# Editing a minibinder against LACTB2

LACTB2 is an endoribonuclease with a metallo-beta-lactamase fold. The sequence used here came from a bilaterian animal and may represent a single domain of the protein. The binding site lay across several beta strands and their neighbouring loops, a mix of hydrophobic, polar and charged residues.

Target sequence: MAAVLQRIERLSSRVVRVLGCNPGPMTLQGTNTYLVGTGSRVLYTPGHTDDHMALLLEEENALFSGDCILGEGTTVFEDLYDYMNSLKELLKIKADIIYPGHGPVIHNAEAKIQEYISHRNIREEQILSLLRDNFEKSFRVMELVKIIYKNTPEHLHKMAEHNISLHLRKLEKEGKIFSSMDPDKKWKANL

Starting binder, 64 residues: MKYELTATISKDPDDGTFEVDLELKRIDGDEPDPLFIVRDYTRYSSLEQVEEWVSLLRQALDEI

Predicted starting complex, target first:
Amino acid sequence: MAAVLQRIERLSSRVVRVLGCNPGPMTLQGTNTYLVGTGSRVLYTPGHTDDHMALLLEEENALFSGDCILGEGTTVFEDLYDYMNSLKELLKIKADIIYPGHGPVIHNAEAKIQEYISHRNIREEQILSLLRDNFEKSFRVMELVKIIYKNTPEHLHKMAEHNISLHLRKLEKEGKIFSSMDPDKKWKANL
Amino acid sequence: MKYELTATISKDPDDGTFEVDLELKRIDGDEPDPLFIVRDYTRYSSLEQVEEWVSLLRQALDEI
């Protein structure tokens, strides 16, 4: 259930959130803009200086995560290695609170970051296991999506396809699977 | 306190969406303003959306 957010909301003595008036599938209730008062800030750009930046407000031990971590929904990432490294670096901060780029405040930051890391690892193992258990069959990416994400609303399957494709490329680079074109791109386990 | 909020609006000629570059500057002192804005890049589908958002920012600044 998506939270109802106020257009302007004071979240702490230092932080006010303003919704971006651009609600939609990728922006949820709207892109969050934060007005932040006096405090010490530390810029973090783990692995993605262009796409993902995080700031730490030291006085609140609060992390502004952008779209790297959201309170609701699934993130989209361009490079799995960099994304996982970003999550691991953010975990080391041991923040108490996350102010995400979209959606509500996350009050259990460590647990949420660990959840994101675990989810990626579980998904990768699910993909690899599916291919190994069916080692004689080649799969299109959407076939994998429909099996692994069968209980996920269909409008999210395109995002899932993107993320599964990143896992497949990583697994192929690691030599655990390979791809072929016949006539579409398909994936199969290496024995 | 007195602030100058500058919004530079650019329209994408291909898809008609808008991006906004914001600058917040305190104008009644010699020191850099300790208040800052944290936001992600996003695009807007109309000028009405941009104007409403800027209005909310001004309202929030008045309430700080």

In the starting model, the binder's third strand paired with a target strand, with binder Phe36 and Val38 forming backbone hydrogen bonds to target Val36 and Tyr34, respectively. The following loop passed target Asn22, and the binder's helix covered target Arg7, Ile8, Val18 and Thr33.

All structures and binding effects here are computed estimates that still need testing in the lab. Each variant was built on, and compared with, the best design up to that point, called the parent sequence.

## p.Ile37Phe and p.Arg39Lys

Were the binder to take on p.Ile37Phe and p.Arg39Lys, the predicted result would be little change in binding. Ile37, in the binder's strand, had rested against target Leu35, and the larger phenylalanine reached target Thr33 as well. Meanwhile, lysine at loop position 39 mostly gave up arginine's contact with that same threonine, and binder Thr42 lost its hydrogen bond to target Asn22. Gains and losses may have cancelled, and neither edit was kept.

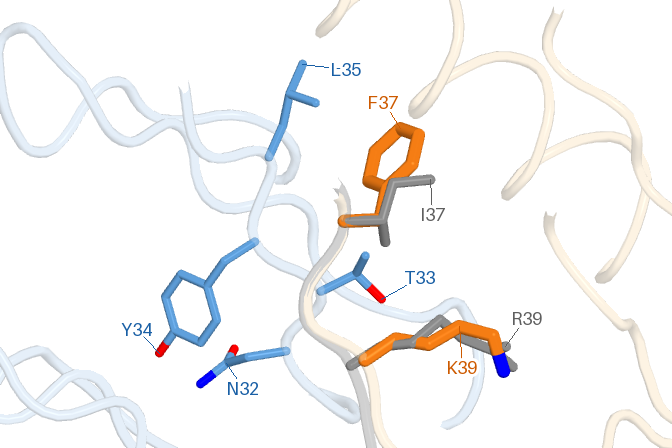
The p.Ile37Phe and p.Arg39Lys edits near target Thr33 and Leu35, with old side chains in gray, new ones in orange and target residues in blue. Here and below, any dashes link polar atoms that lie close in one sampled model; the discussion ignores those that don't recur across predictions.

## p.Ile37Val and p.Val38Thr

Pairing p.Ile37Val with p.Val38Thr was likely a setback for modelled binding. Binder Val38 had hydrogen-bonded to the backbone of target Tyr34 and nestled against target Leu55 and Phe64, whereas threonine held no lasting contact. The shorter valine at 37 slipped off target Leu35. A hydroxyl in a hydrophobic spot, beside a trimmed neighbour, plausibly loosened the strand. The parent sequence stood.

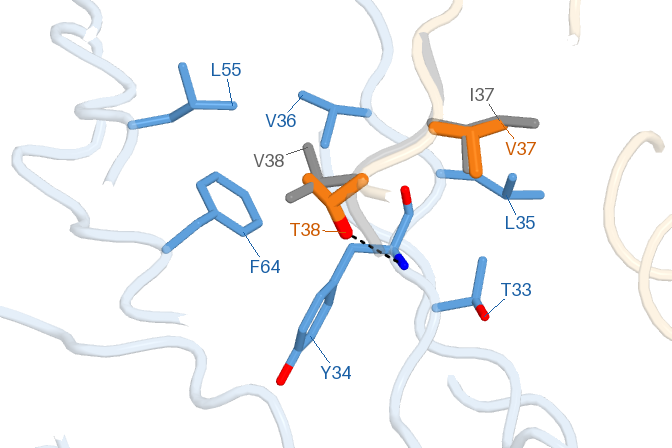
The p.Val38Thr and p.Ile37Val edits with target Tyr34, Leu35, Leu55 and Phe64.

## p.Trp53Tyr and p.Ile64Phe

Following p.Trp53Tyr and p.Ile64Phe, the binder was expected to bind more tightly. In the helix, tyrosine preserved tryptophan's packing against target Gly20 and Thr33 while adding a hydrogen bond to that threonine. At the binder's C-terminus, phenylalanine still covered target Val16 and Leu35 and extended to Gly37. Binder Glu63 also gained a salt bridge with target Arg10. Either edit could have supplied the benefit, and both entered the parent sequence.

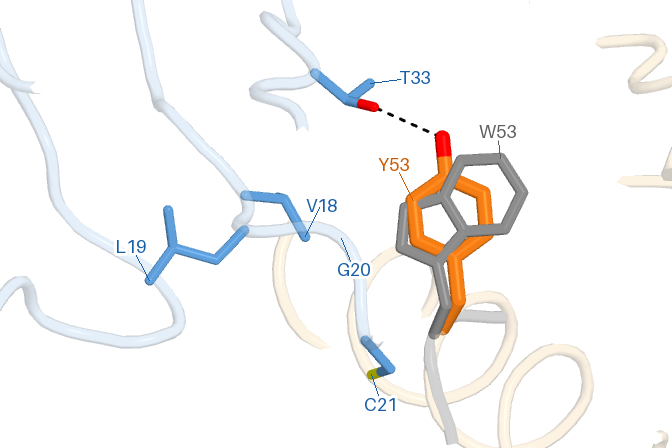
The p.Trp53Tyr edit with target Val18, Gly20, Cys21 and Thr33.

## p.Phe36Arg and p.Gln59Phe

Introduced into the parent sequence, p.Phe36Arg and p.Gln59Phe produced a large loss in predicted binding. Binder Phe36 had lain against target Val36 and Arg41. Arginine retained the backbone pairing but lost that packing and brought a positive charge close to target Arg41. Helix position 59 touched target Ile8 both before and after, so charge repulsion seemed the likelier cause. Both edits were dropped.

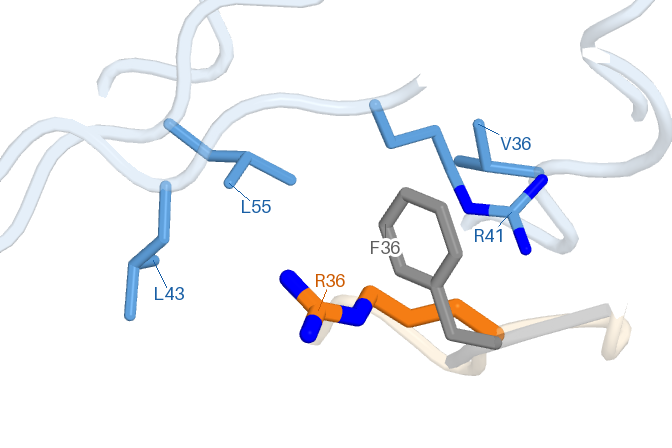
The p.Phe36Arg edit with target Val36, Arg41 and Leu55.

## p.Phe36Tyr and p.Asp40Glu

The variant carrying p.Phe36Tyr and p.Asp40Glu gained predicted affinity. Tyrosine kept the backbone bond and packing with target Val36, while trading target Arg41 for Val42. In the binder's loop, the longer glutamate reached target Gly66, although it remained near the like charge of target Asp67. The altered packing may have helped, but the two contributions could not be separated. Both edits were carried forward.

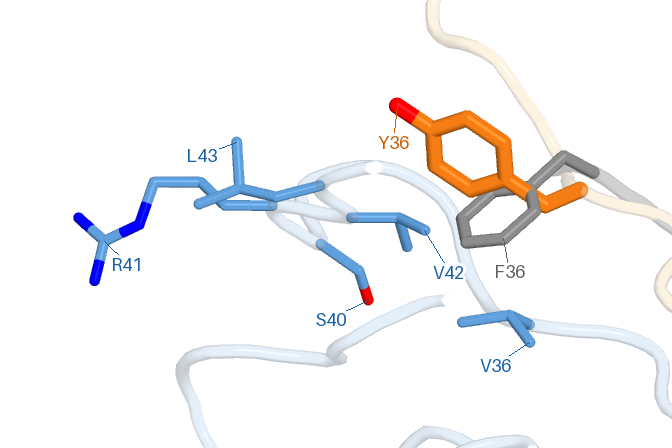
The p.Phe36Tyr edit with target Val36, Arg41 and Val42.

## p.Thr42Met and p.Leu56His

Were the binder to adopt p.Thr42Met and p.Leu56His, the computed result would be weaker binding. Thr42, in the binder's loop, had hydrogen-bonded to target Asn22 and Thr31. Methionine, lacking a hydroxyl, merely leaned on them. Histidine maintained leucine's contacts from the helix to target Arg7 and Ile8, but binder Glu52 lost its salt bridge with that arginine. The missing polar interactions offered a reasonable explanation, and the pair was discarded.

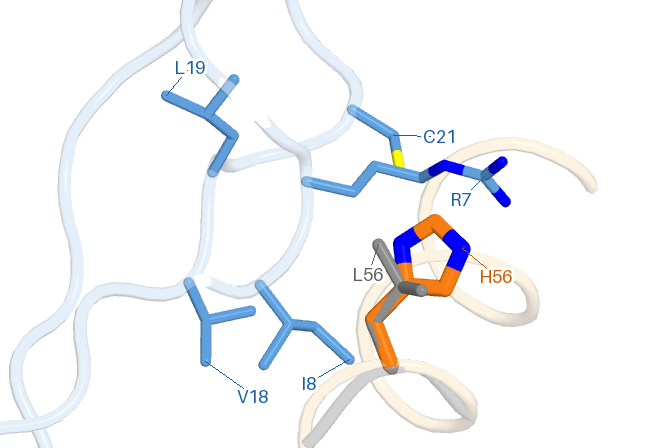
The p.Leu56His edit with target Arg7, Ile8 and Val18.

## p.Pro34Thr and p.Tyr36Glu

Combining p.Pro34Thr with p.Tyr36Glu was likely an improvement, according to the prediction. Glutamate preserved the backbone bond to target Val36 and formed a salt bridge with target Arg41, in place of tyrosine's packing. Binder loop position 34 only grazed the target as either residue. Farther along, binder Arg43 gained a backbone hydrogen bond to target Asn22. The pairing of opposite charges was the most apparent explanation, though it was not tested alone. Both edits joined the parent sequence.

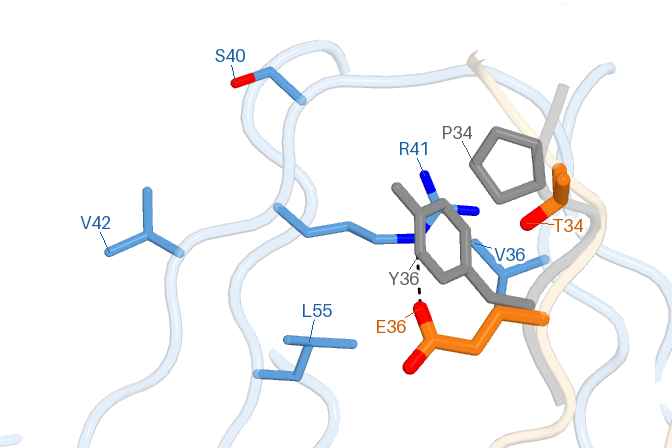
The p.Tyr36Glu and p.Pro34Thr edits with target Val36, Arg41 and Val42.

## p.Pro32Thr and p.Leu56His

After p.Pro32Thr and p.Leu56His, the binder was predicted to hold the target less tightly. Binder loop position 32 made no stable contact either way. Histidine at 56 stayed against target Arg7 but lost leucine's hydrophobic partners, target Ile8 and Val18. The salt bridge from binder Glu36 to target Arg41 also disappeared, as did the packing of binder Leu35. These losses apparently outweighed some new strand contacts, and neither edit was retained.

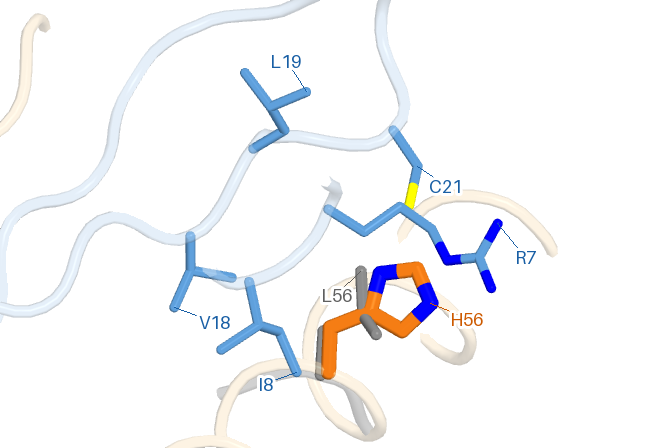
The p.Leu56His edit beside target Arg7, Ile8, Val18 and Cys21.

## p.Pro32Thr and p.Arg39Thr

Added to the parent sequence, p.Pro32Thr and p.Arg39Thr produced essentially no net change in computed binding. Binder Thr32 just brushed target Thr38. Binder Thr39 kept arginine's contact with target Thr33 and added hydrogen bonds to it and to the backbone of target Asn32. However, binder Arg43 lost its bond to target Asn22. New hydrogen bonds also replace bonds to water, which may have limited their value. The parent sequence was unchanged.

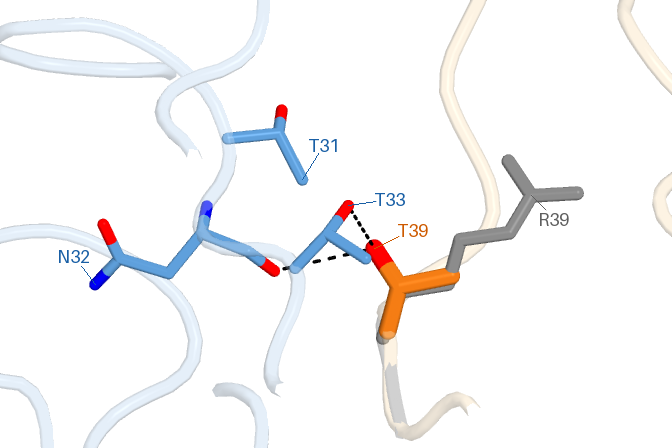
The p.Arg39Thr edit with target Thr31, Asn32 and Thr33.

## p.Arg39Thr and p.Leu56His

The variant with p.Arg39Thr and p.Leu56His roughly kept its predicted affinity. Threonine again bonded to target Asn32 and Thr33, and binder Arg43 again let go of target Asn22. Histidine touched target Arg7 and Ile8 but, unlike leucine, missed Val18. The added polar contacts may have balanced the losses. This pair was not carried forward.

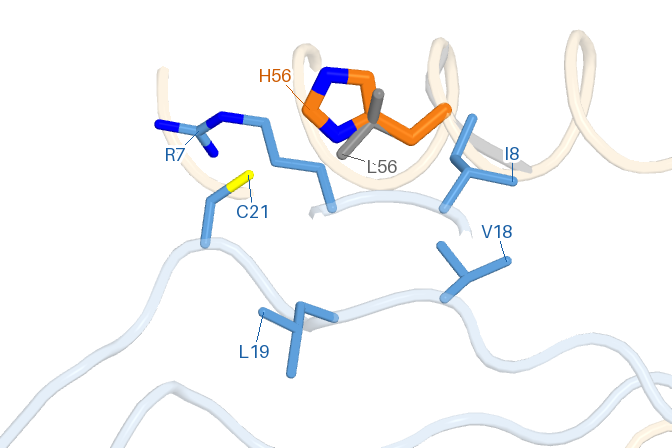
The p.Leu56His edit near target Arg7, Ile8, Val18 and Leu19.

## p.Tyr44Asp and p.Glu63Met

Were the binder to acquire p.Tyr44Asp and p.Glu63Met, a loss of binding would be expected. Binder Tyr44 had lain against target Asn22, which the short aspartate scarcely reached. In the same loop, binder Thr42 lost its hydrogen bonds to target Asn22 and Thr31, and binder Arg43 lost its backbone bond too. At the helix end, methionine still contacted target Arg10 and Val16 but could not reproduce glutamate's salt bridge. Either site could have accounted for the decline, and both edits were set aside.

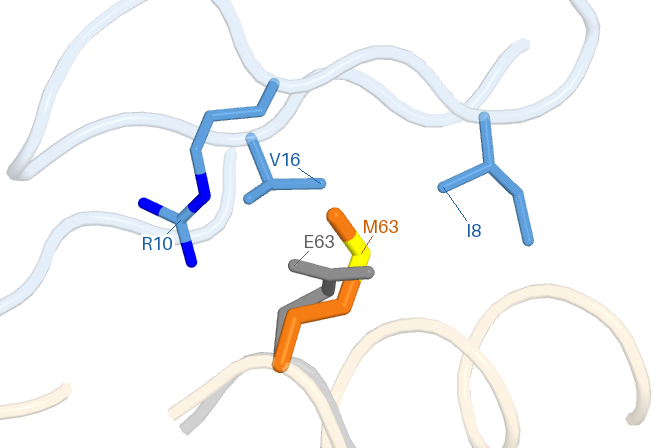
The p.Glu63Met edit with target Ile8, Arg10 and Val16.

## p.Thr34Asp and p.Leu35Ile

Together, p.Thr34Asp and p.Leu35Ile were likely a step backward in modelled binding. Both sat in the loop leading into the binder's third strand. Aspartate formed a backbone hydrogen bond with target Thr38, where threonine had made only glancing contacts. Isoleucine retained target Leu35 but lost target Val36. Its branching close to the backbone may have fitted less well, though an effect of the aspartate could not be excluded. Neither edit was kept.

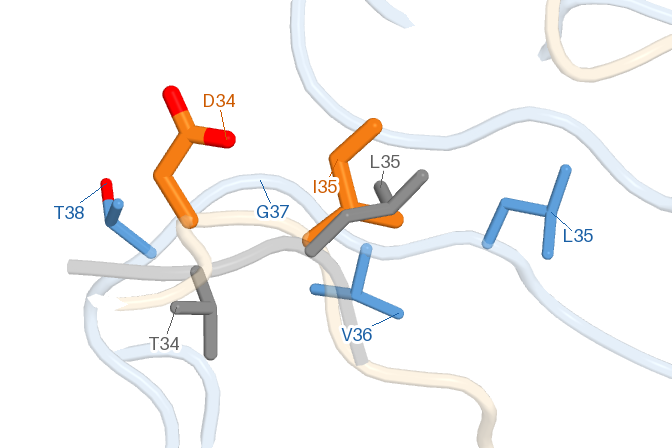
The p.Thr34Asp and p.Leu35Ile edits with target Leu35, Val36 and Thr38.

## p.Asp33Ser and p.Glu36His

Following p.Asp33Ser and p.Glu36His, the binder was computed to bind less tightly. Binder loop position 33 had no persistent partner before or after. Histidine at 36 held the backbone pairing and touched target Val42, but gave up glutamate's packing and salt bridge with target Arg41. That fitted a preference for negative charge here, and the parent sequence stayed in place.

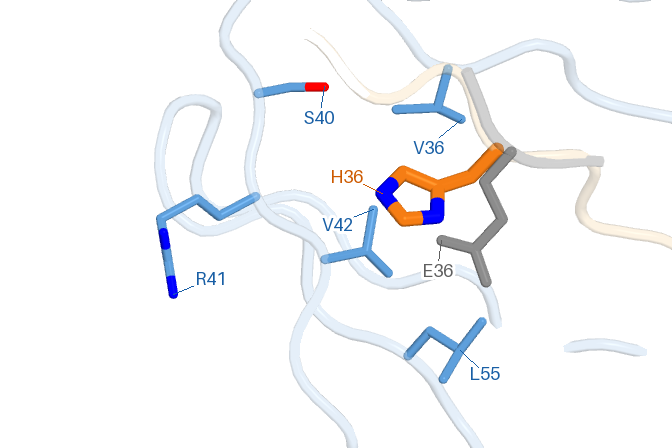
The p.Glu36His edit with target Val36, Arg41 and Val42.

## p.Leu56His and p.Glu63Leu

Placed in the parent sequence, p.Leu56His and p.Glu63Leu produced no appreciable change in predicted binding. Histidine stayed on target Arg7 and Ile8 while losing Val18. Leucine at 63 kept the backbone bond to target Arg10 and the contact with target Val16, but not the salt bridge. The contacts did not explain why these losses were tolerated. Neither helix edit was adopted.

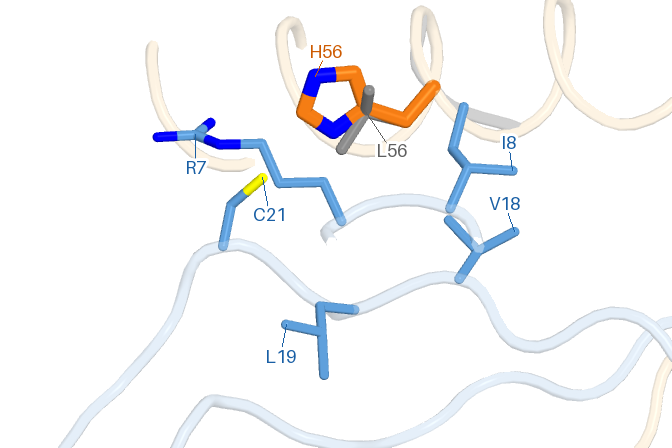
The p.Leu56His edit alongside target Arg7, Ile8 and Val18.

## p.Ile37Leu and p.Leu61Ile

The p.Ile37Leu and p.Leu61Ile variant retained about the same modelled affinity. Both positions, one in the strand and one in the helix, went from skimming target Leu35 to resting against it. Binder Tyr53 and Leu56, however, lost touch with target Val18. Swapping these isomers seemed only to redistribute hydrophobic packing, and the parent sequence remained.

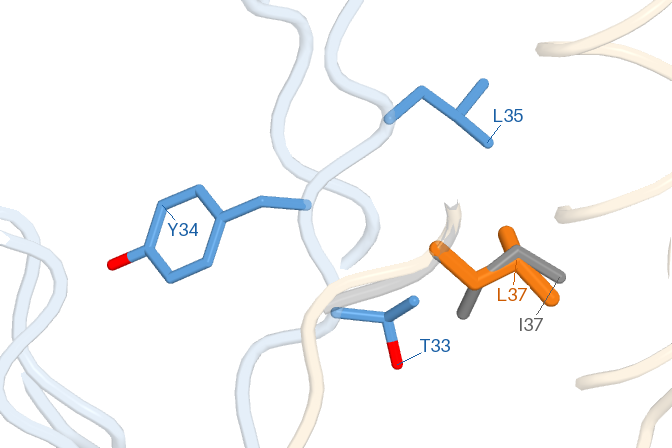
The p.Ile37Leu edit with target Thr33, Tyr34 and Leu35.

## p.Val38Ala and p.Leu57Val

Were the binder to take on p.Val38Ala and p.Leu57Val, the predicted result would be a steep loss of binding. In the strand, alanine kept the backbone bond to target Tyr34 and contact with target Phe64, but no longer reached target Val36. In the helix, valine met target Leu35 instead of Val18 and Thr33. Binder Leu35 also lost its packing. Shrinking both side chains probably left the interface underfilled, and the edits were rejected.

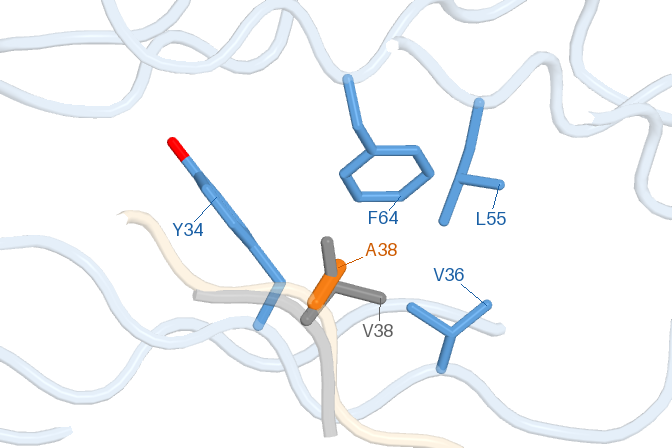
The p.Val38Ala edit with target Tyr34, Val36, Leu55 and Phe64.

## p.Thr34Lys and p.Glu36Trp

The combination of p.Thr34Lys and p.Glu36Trp was likely a setback for computed affinity. Lysine, like threonine before it, made only faint contacts. Tryptophan preserved the backbone pairing and lay against target Arg41, but offered no salt bridge. Binder Val38 and Tyr53 also lost contact with target Val36 and Val18, respectively. Bulk appeared to be a poor substitute for charge, and neither edit was kept.

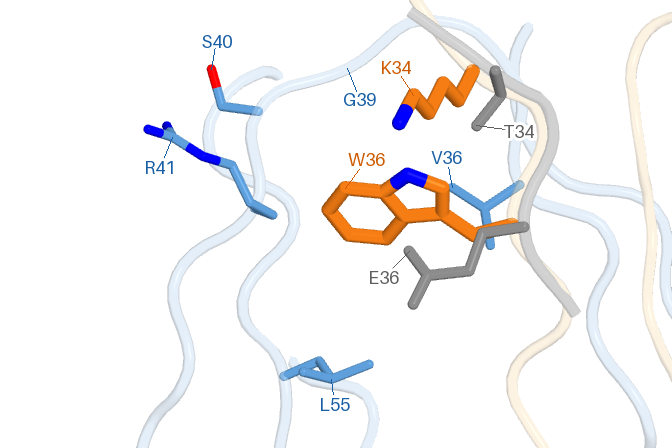
The p.Glu36Trp and p.Thr34Lys edits with target Val36, Arg41 and Leu55.

## The design with p.Pro34Thr, p.Phe36Glu, p.Asp40Glu, p.Trp53Tyr and p.Ile64Phe

The best design overall differed from the start by these five edits. Its predicted binding was far better, and its interface was modelled with confidence.

Final sequence: MKYELTATISKDPDDGTFEVDLELKRIDGDEPDTLEIVREYTRYSSLEQVEEYVSLLRQALDEF

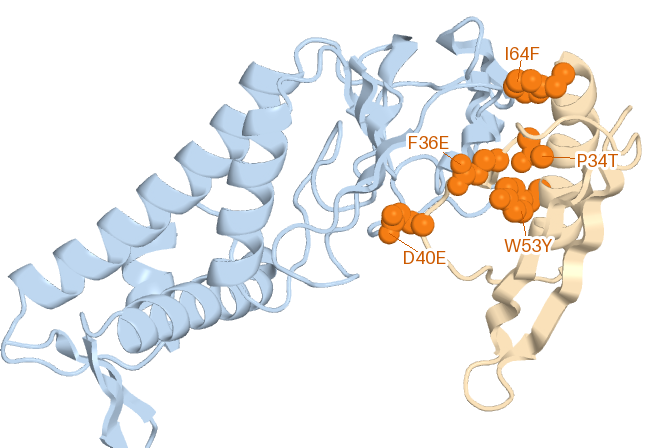
The whole final complex, with the target in pale blue, the binder in pale orange and side chains that differ from the start as orange spheres.

## What this target wanted from a binder

The predictions favored a binder strand paired with target Tyr34 and Val36, carrying glutamate at 36 to meet target Arg41. Hydrophobic packing came from binder Leu35, Val38 and Leu57, with aromatic Tyr53 over target Thr33 and binder Phe64 against target Val16 and Leu35. The loop fared best with threonine's hydroxyl at 42 and tyrosine's ring at 44, both beside target Asn22. Binder Glu52 and Glu63 complemented target Arg7 and Arg10, although the latter salt bridge was dispensable in one variant.

Binder positions 37, 39 and 61 tolerated some variation. Leucine remained the safer choice at 56, where variants with histidine were neutral or worse. Because edits came in pairs, each preference was an inference. The predictions argued against giving up the acid at 36 or putting threonine at 38, and most strongly against the variants that placed a positive charge beside target Arg41 or shrank binder positions 38 and 57 together.